Mutating a minibinder against the archaeal UPF0146 protein IPdc08_01798

Target sequence: MQEILEYILKNYSSASKIVEVGVGNHTEVLTKLKEKIDGEVTGVDIKDLKGIDRDDIFNPKLEIYRRAELIYAIRPEPELYPALKKIARYVKADLIIRPFSGDCCLDIEGLKLVNYGREFFYIMKG

Starting binder, 78 residues: MSYAELVERLRRLFGELEMPEEIREAQELILELMKRPSRKLYRMGVFYYQLIKRLKREGKPEKIAFAIRHFAGRLAAQ

Computed backbone of the complex, before any changes:
């Protein structure tokens, strides 16, 4: 089981709304969260994918994110980080990014690197 | 800001840095690979430009070197 799934279940199990950005073809965390969290759990991607809302985080449909308590992204390319930070700040959501292993040393403004299990996450509180 | 302006800002920023030879080689590779514009390269360039500019202001040369290698590596993998 991925550490990010465990972290979210531990800290956000009572959240009314959670959004994953950039789901792609890797739906495992999203599916498990939908099964275990009573609130609304949705995924978005710039591609039109089954069961996933289509959205461009650089030109977001704000209604998708409004009232989210958590926005998370799994291995987004680092150039997406500013857009993720922007939308999370706007809607006052917490942000979690699980970076590519090579991206964890980039020293990103406003994101704290947090150790959990064998992984690191960038976290920004809303 | 245009793509050409972004590349010129990157070139100027790189010229203001004092980096080891291997990092200067990475800087030259970055500028060579960015000769063919794309939306993806534009977004990558803006991200690394802002990151390195901040790291320079904060006096973090080891982080700057990492960022330059990281940028070059991603461009080479395109």
């Amino acid at each position: 089981m991925q550490e990010i799934l465990e972290y979210i279940l531990k800290n956000y199990s009572s959240a009314s709304k959670i959004v994953e950005v950039g789901v792609g073809n890797h739906t495992e965390v999203l599916t498990k969260l939908k099964e275990k969290i009573d609130g609304e759990v949705t995924g978005v991607d710039i591609k039109d994918l089954k069961g996933i809302d289509r959205d461009d985080i650089f030109n977001p449909k704000l209604e998708i994110y409004r009232r989210a308590e958590l926005i998370y992204a799994i291995r987004p390319e680092p150039e997406l980080y500013p857009a993720l930070k922007k939308i999370a700040r706007y809607v006052k959501a917490d942000l979690i990014i699980r970076p590519f292993s090579g991206d964890c040393c980039l020293d990103i403004e406003g994101l704290k690197l947090v150790n959990y299990g064998r992984e690191f996450f960038y976290i920004m509180k809303g | 800001m245009s793509y050409a302006e972004l590349v010129e800002r990157l070139r100027r920023l790189f010229g203001e840095l004092e980096m080891p030879e291997e990092i200067r080689e990475a800087q030259e590779l970055i500028l060579e690979l960015m000769k063919r514009p794309s939306r993806k390269l534009y977004r990558m360039g803006v991200f690394y430009y802002q990151l390195i500019k901040r790291l320079k202001r904060e006096g973090k040369p080891e982080k700057i070197a990492f960022a330059i290698r990281h940028f070059a590596g991603r461009l080479a993998a395109q």

The target site combines acidic residues (E77, E79, D103, D107) with nonpolar ones (F58, P78, P82, L106, I108), and the binder meets it mainly through helices 3 and 4. All structures here are computed, so every effect on binding is a prediction, not a measurement. Each mutant is made from and compared with the working design, the best so far. Residues belong to the binder unless marked as the target's.

1. What does L51->D + L55->R do to the starting design? It is predicted to bind far worse. The leucines rest against target L106 and D107, respectively, and the mutant cannot be placed reliably. Trading their packing for charged groups may be the cost.

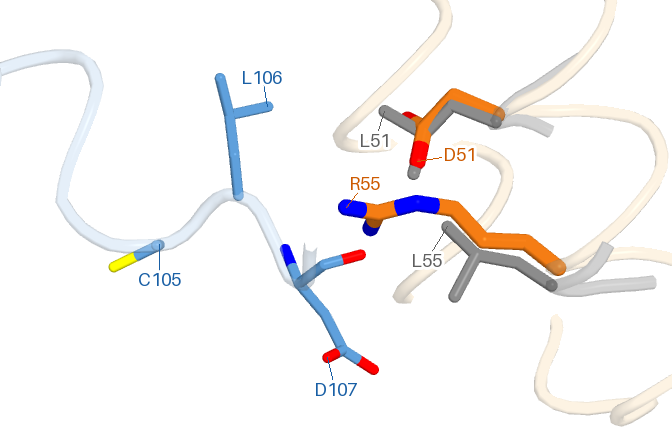
L51->D + L55->R near target C105, L106 and D107, with old side chains gray, new ones orange and target residues blue. Throughout, dashed lines are the polar contacts of just the one model drawn; only those that persist from model to model count as bonds in the text.

2. How does M44->N + Y48->I fare? It ranks far worse. M44 only grazes target E79, as Y48 does target L106. Such light contacts do not explain why the mutant lacks a dependable binding pose.

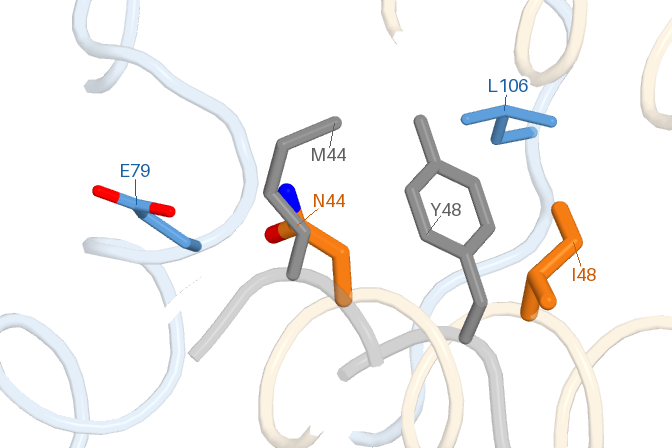
M44->N + Y48->I beside target E79 and L106.

3. Does K40->I + F47->Y help or hurt? It is expected to hurt greatly. Isoleucine gives up K40's salt bridges to target E77 and E79. Y47 still meets target P78, E79 and P82, but trades target L106 and I108 for D107, while R43, R54 and L55 also lose contacts. Both charge pairing and nonpolar packing probably suffer.

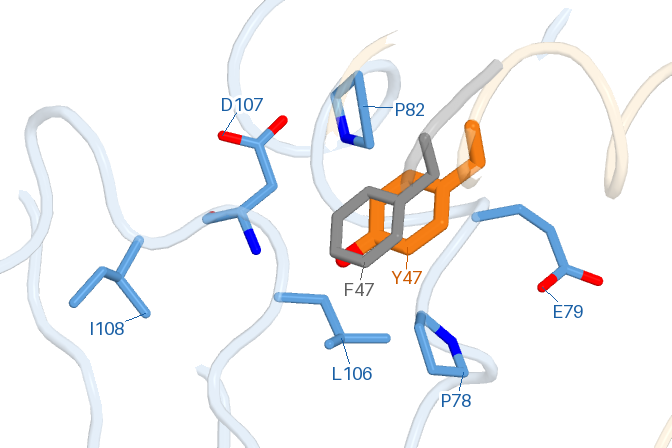
F47->Y among target P78, E79, P82, L106, D107 and I108.

4. What comes of Y48->W + L51->K? Predicted binding is far worse. Both original residues lie by target L106, though Y48 hardly reaches it. A larger ring and a new charge may suit that nonpolar neighbor poorly, but no trustworthy pose emerges to show this.

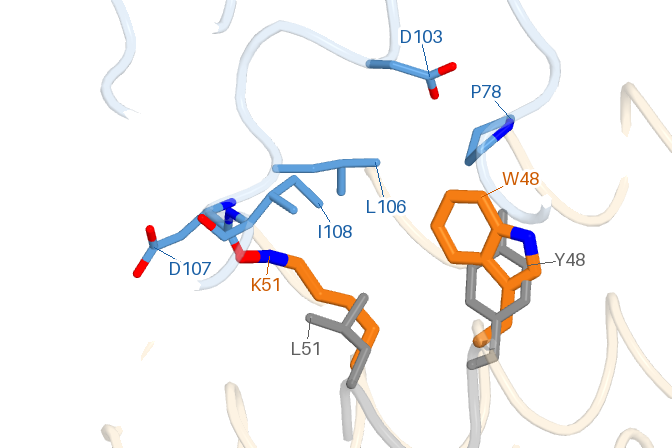
Y48->W + L51->K with target P78, D103, L106, D107 and I108.

5. Where does M44->E + R54->K rank? It ranks far worse, with its placement uncertain. R54 holds target D107 by both side chain and backbone and leans on target E109. Lysine keeps the charge but may not reproduce arginine's hydrogen bonding, and E44 could repel target E79.

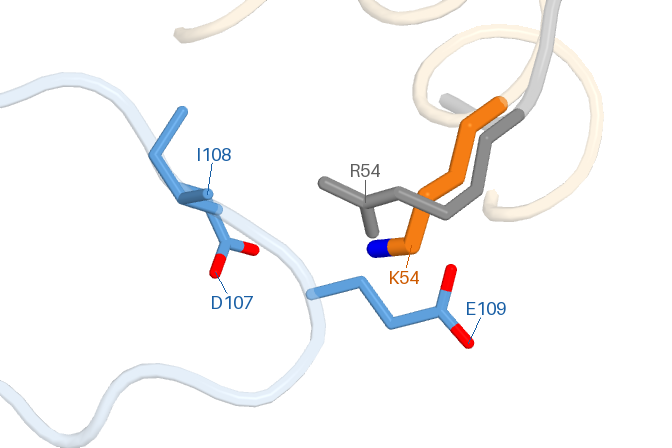
R54->K beside target D107, I108 and E109.

6. What is the effect of Q50->N + A65->E? The mutant is predicted to bind better and becomes the working design. Neither position touches the target consistently, before or after, so direct contacts leave the gain unexplained.

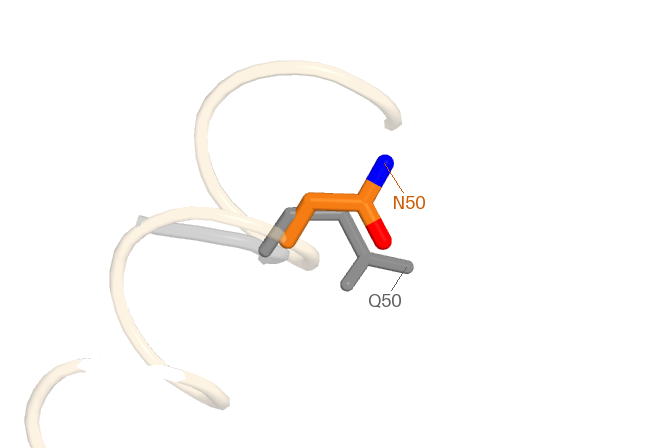
Q50->N, with no target residue near enough to draw.

7. How does L55->G + H70->Q compare? It ranks far worse. Q70 keeps histidine's hydrogen bond to target D103, but loses the one to the target G102 backbone and the packing against target L106. Glycine removes L55's contact with target D107 and may loosen helix 3. Elsewhere, R43 and K63 gain salt bridges while K40 and K60 lose pairings.

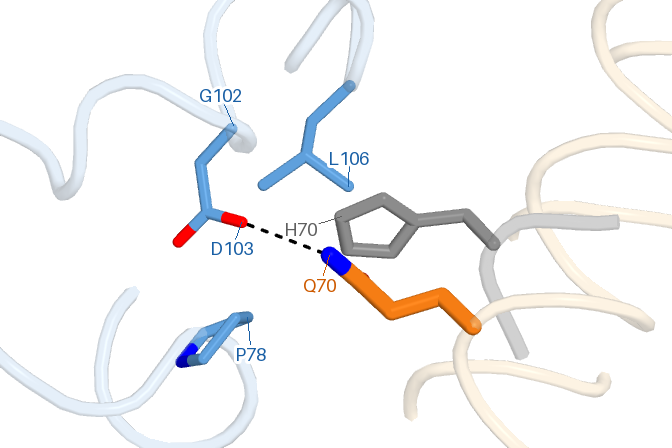
H70->Q with target P78, G102, D103 and L106.

8. Does I64->V + H70->N help or hurt? It is expected to help, and both mutations join the working design. Like histidine, N70 hydrogen-bonds to target D103 and the target G102 backbone and touches target L106. Position 64 stays off the interface, while M44 now settles against target E79. The compact amide may fit better, though either mutation could be responsible.

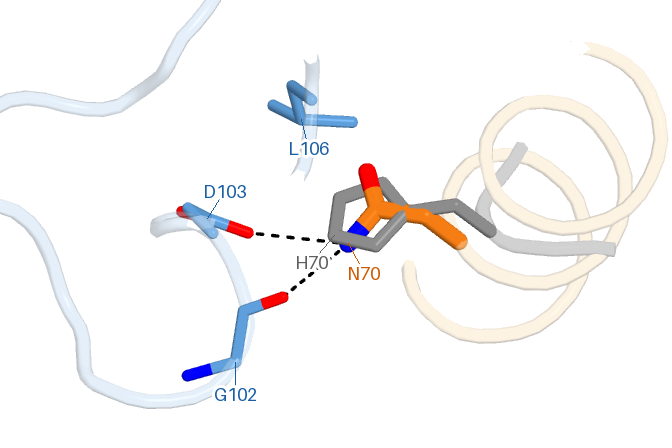
H70->N with target G102, D103 and L106.

9. What happens with M44->N + L51->V? The mutant is predicted to bind far worse. N44 replaces packing on target E79 with a hydrogen bond, and the shorter V51 only brushes target L106 and D107. Salt bridges rearrange, and F47 loses touch with target E79. The new polar contacts apparently do not repay the lost packing.

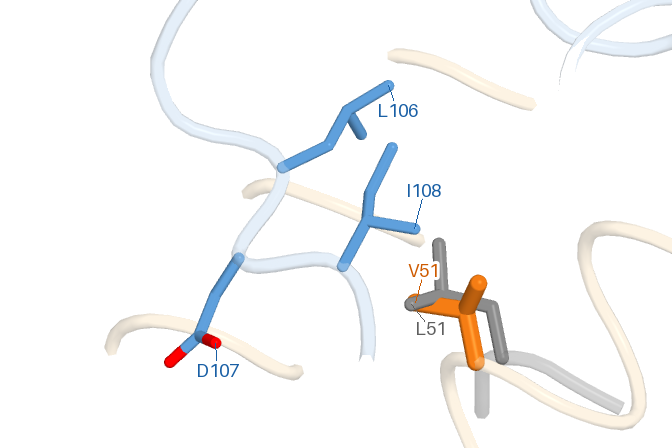
L51->V near target L106, D107 and I108.

10. How does F47->I + F66->V rank? It comes out far worse and has no reliable pose. F47 spans target P78, E79, Y81, P82, L106 and I108, while F66 covers target C105 and L106. Smaller, branched side chains probably cannot fill the space these rings occupy.

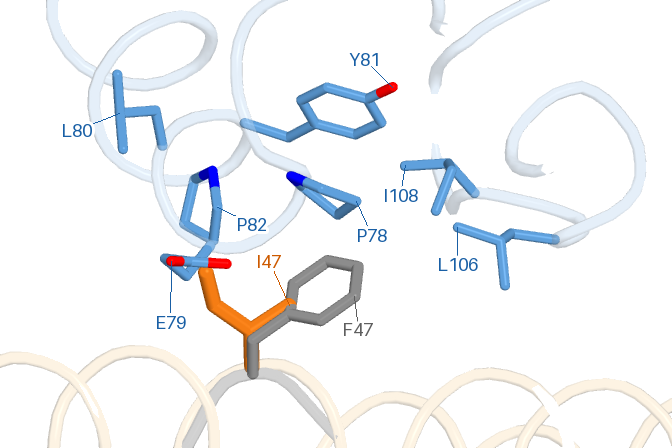
F47->I, overlaid on the earlier design's pose, with target P78, E79, L80, Y81, P82, L106 and I108.

11. What does N70->H + A76->K do? It ranks worse. H70 makes the same contacts as N70, and position 76 has no lasting contact either way, although R54 loses its salt bridge to target D107. This fits a preference for asparagine at 70, but K76 could also contribute.

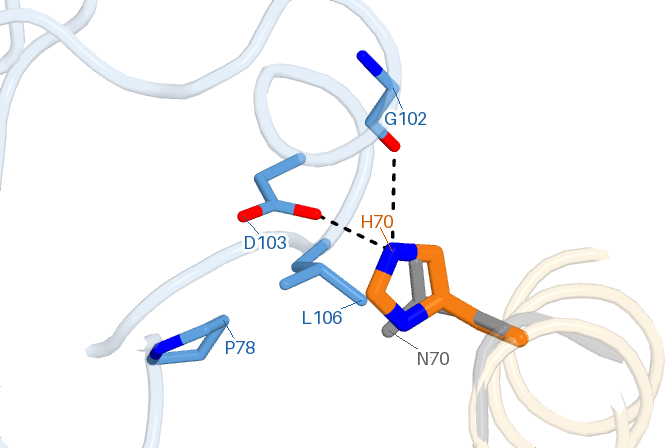
N70->H with target P78, G102, D103 and L106.

12. What follows from K40->H + R43->S? The pair is expected to hurt badly. H40 offers a hydrogen bond to target E79 in place of salt bridges to target E77 and E79. S43 still touches target E79 but loses target F58, and M44's packing goes too. Less positive charge and shorter reach probably suit this acidic patch poorly.

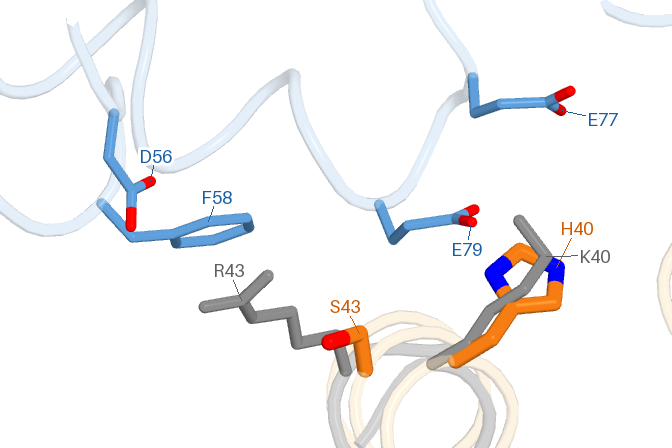
K40->H + R43->S near target D56, F58, E77 and E79.

13. How does M44->Y + F47->W fare? Predicted binding is far worse. M44 lies against target E79, and F47 fits between the target's prolines and its L106 and I108. Enlarging both may crowd the interface, though the mutant yields no convincing pose to inspect.

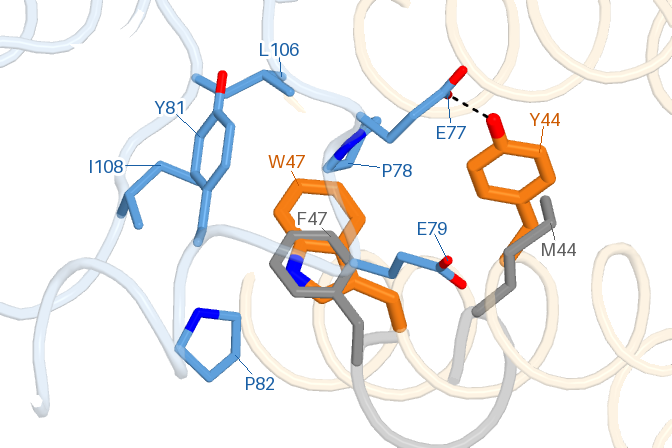
M44->Y + F47->W among target E77, P78, E79, Y81, P82, L106 and I108.

14. Where does M44->S + K60->Y land? It ranks far worse. Serine, like asparagine in mutant 9, swaps packing on target E79 for a hydrogen bond. In the binder's loop, Y60 drops K60's salt bridge to target D107. K63 takes over that pairing and R74 shifts from target E79 to D103, seemingly without making up the loss.

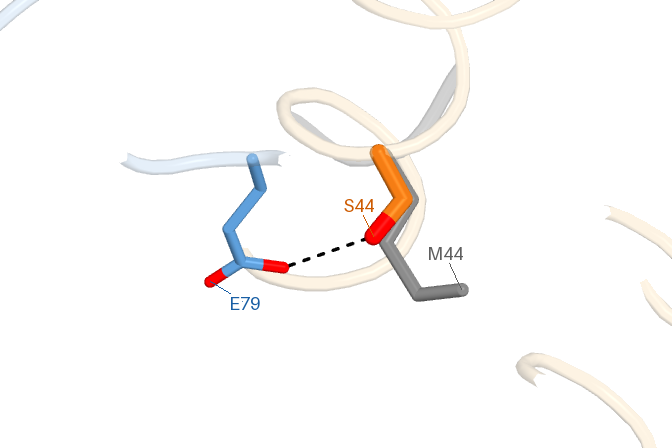
M44->S beside target E79.

15. Does K40->Y + F66->I help or hurt? It is expected to hurt severely, leaving the binding pose unresolved. Tyrosine lacks K40's charge for target E77 and E79, and isoleucine may cover target C105 and L106 less well than F66 does.

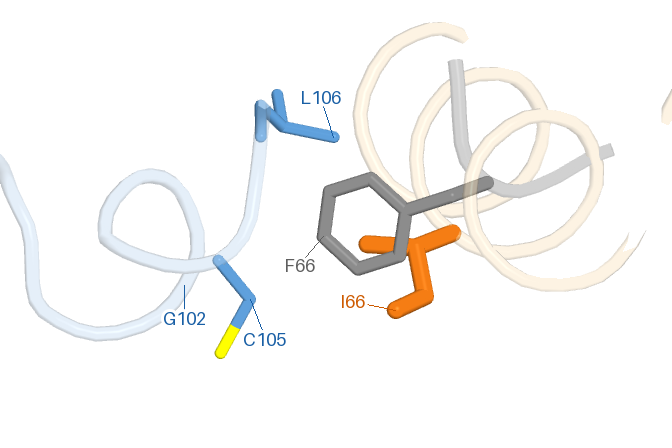
F66->I with target G102, C105 and L106.

16. What is the effect of L51->E + K63->A? The mutant ranks about the same and is not carried forward. E51 leaves target L106 but forms a salt bridge with target K85, rests on target I108 and hydrogen-bonds to the target E109 backbone. A63 retains little of K63's contact with target D107, and E58 no longer sits near that like charge. Gains and losses plausibly cancel.

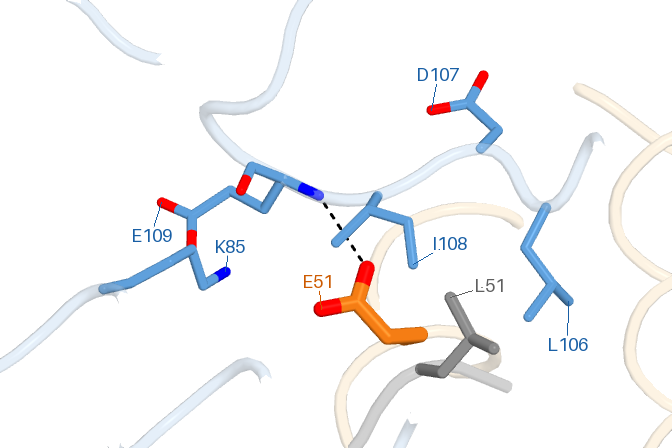
L51->E with target K85, L106, D107, I108 and E109.

17. How does F47->W + R74->K compare? It is predicted to bind far worse. W47 keeps most of F47's packing and adds a hydrogen bond to the target P78 backbone, but loses target Y81. K74 pairs with target E77 and D103 instead of E77 and E79. K40, L51 and K63 all lose contacts, suggesting a wider disturbance of the fit.

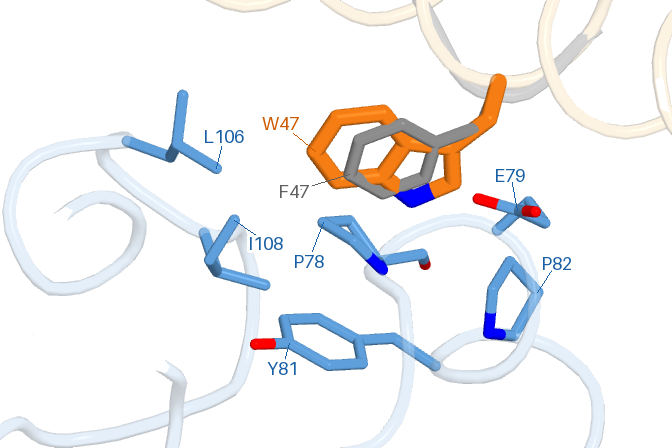
F47->W among target P78, E79, Y81, P82, L106 and I108.

The best design overall is mutant 8, carrying Q50->N + I64->V + A65->E + H70->N. It ranks far better than the start, and its interface is predicted with confidence.

Final sequence: MSYAELVERLRRLFGELEMPEEIREAQELILELMKRPSRKLYRMGVFYYNLIKRLKREGKPEKVEFAIRNFAGRLAAQ

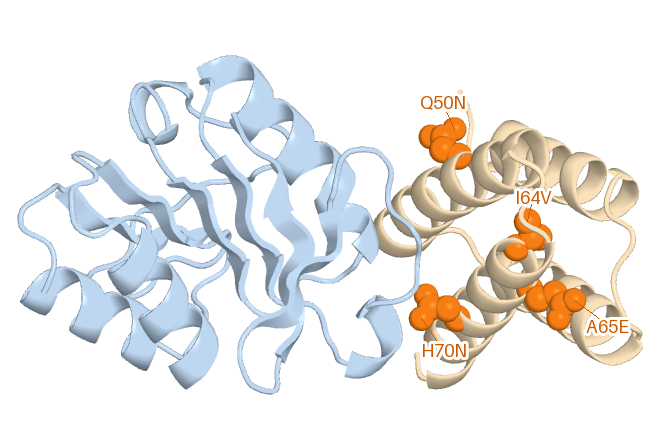
The whole final complex, with the target pale blue, the binder pale orange and side chains that differ from the start as orange spheres.

Because mutations come in pairs, preferences at single positions are inferences. The predictions favor a nonpolar center, with phenylalanine at 47 against the target's prolines, Y81, L106 and I108, phenylalanine at 66 over target C105 and L106, and methionine alongside at 44. Around it they favor long, positive side chains: K40, R43 and R74 at the target's E77 and E79 patch, and R54 and K60 at target D107, where L55 also packs. At 70 they favor asparagine, which reaches target G102, D103 and L106.

Position 51 suits leucine, although glutamate that reaches target K85 is tolerated in combination with A63. The predictions argue against shrinking either phenylalanine, enlarging the ring at 47, putting polar residues at 44, or removing the positive charges that pair with the target's acids.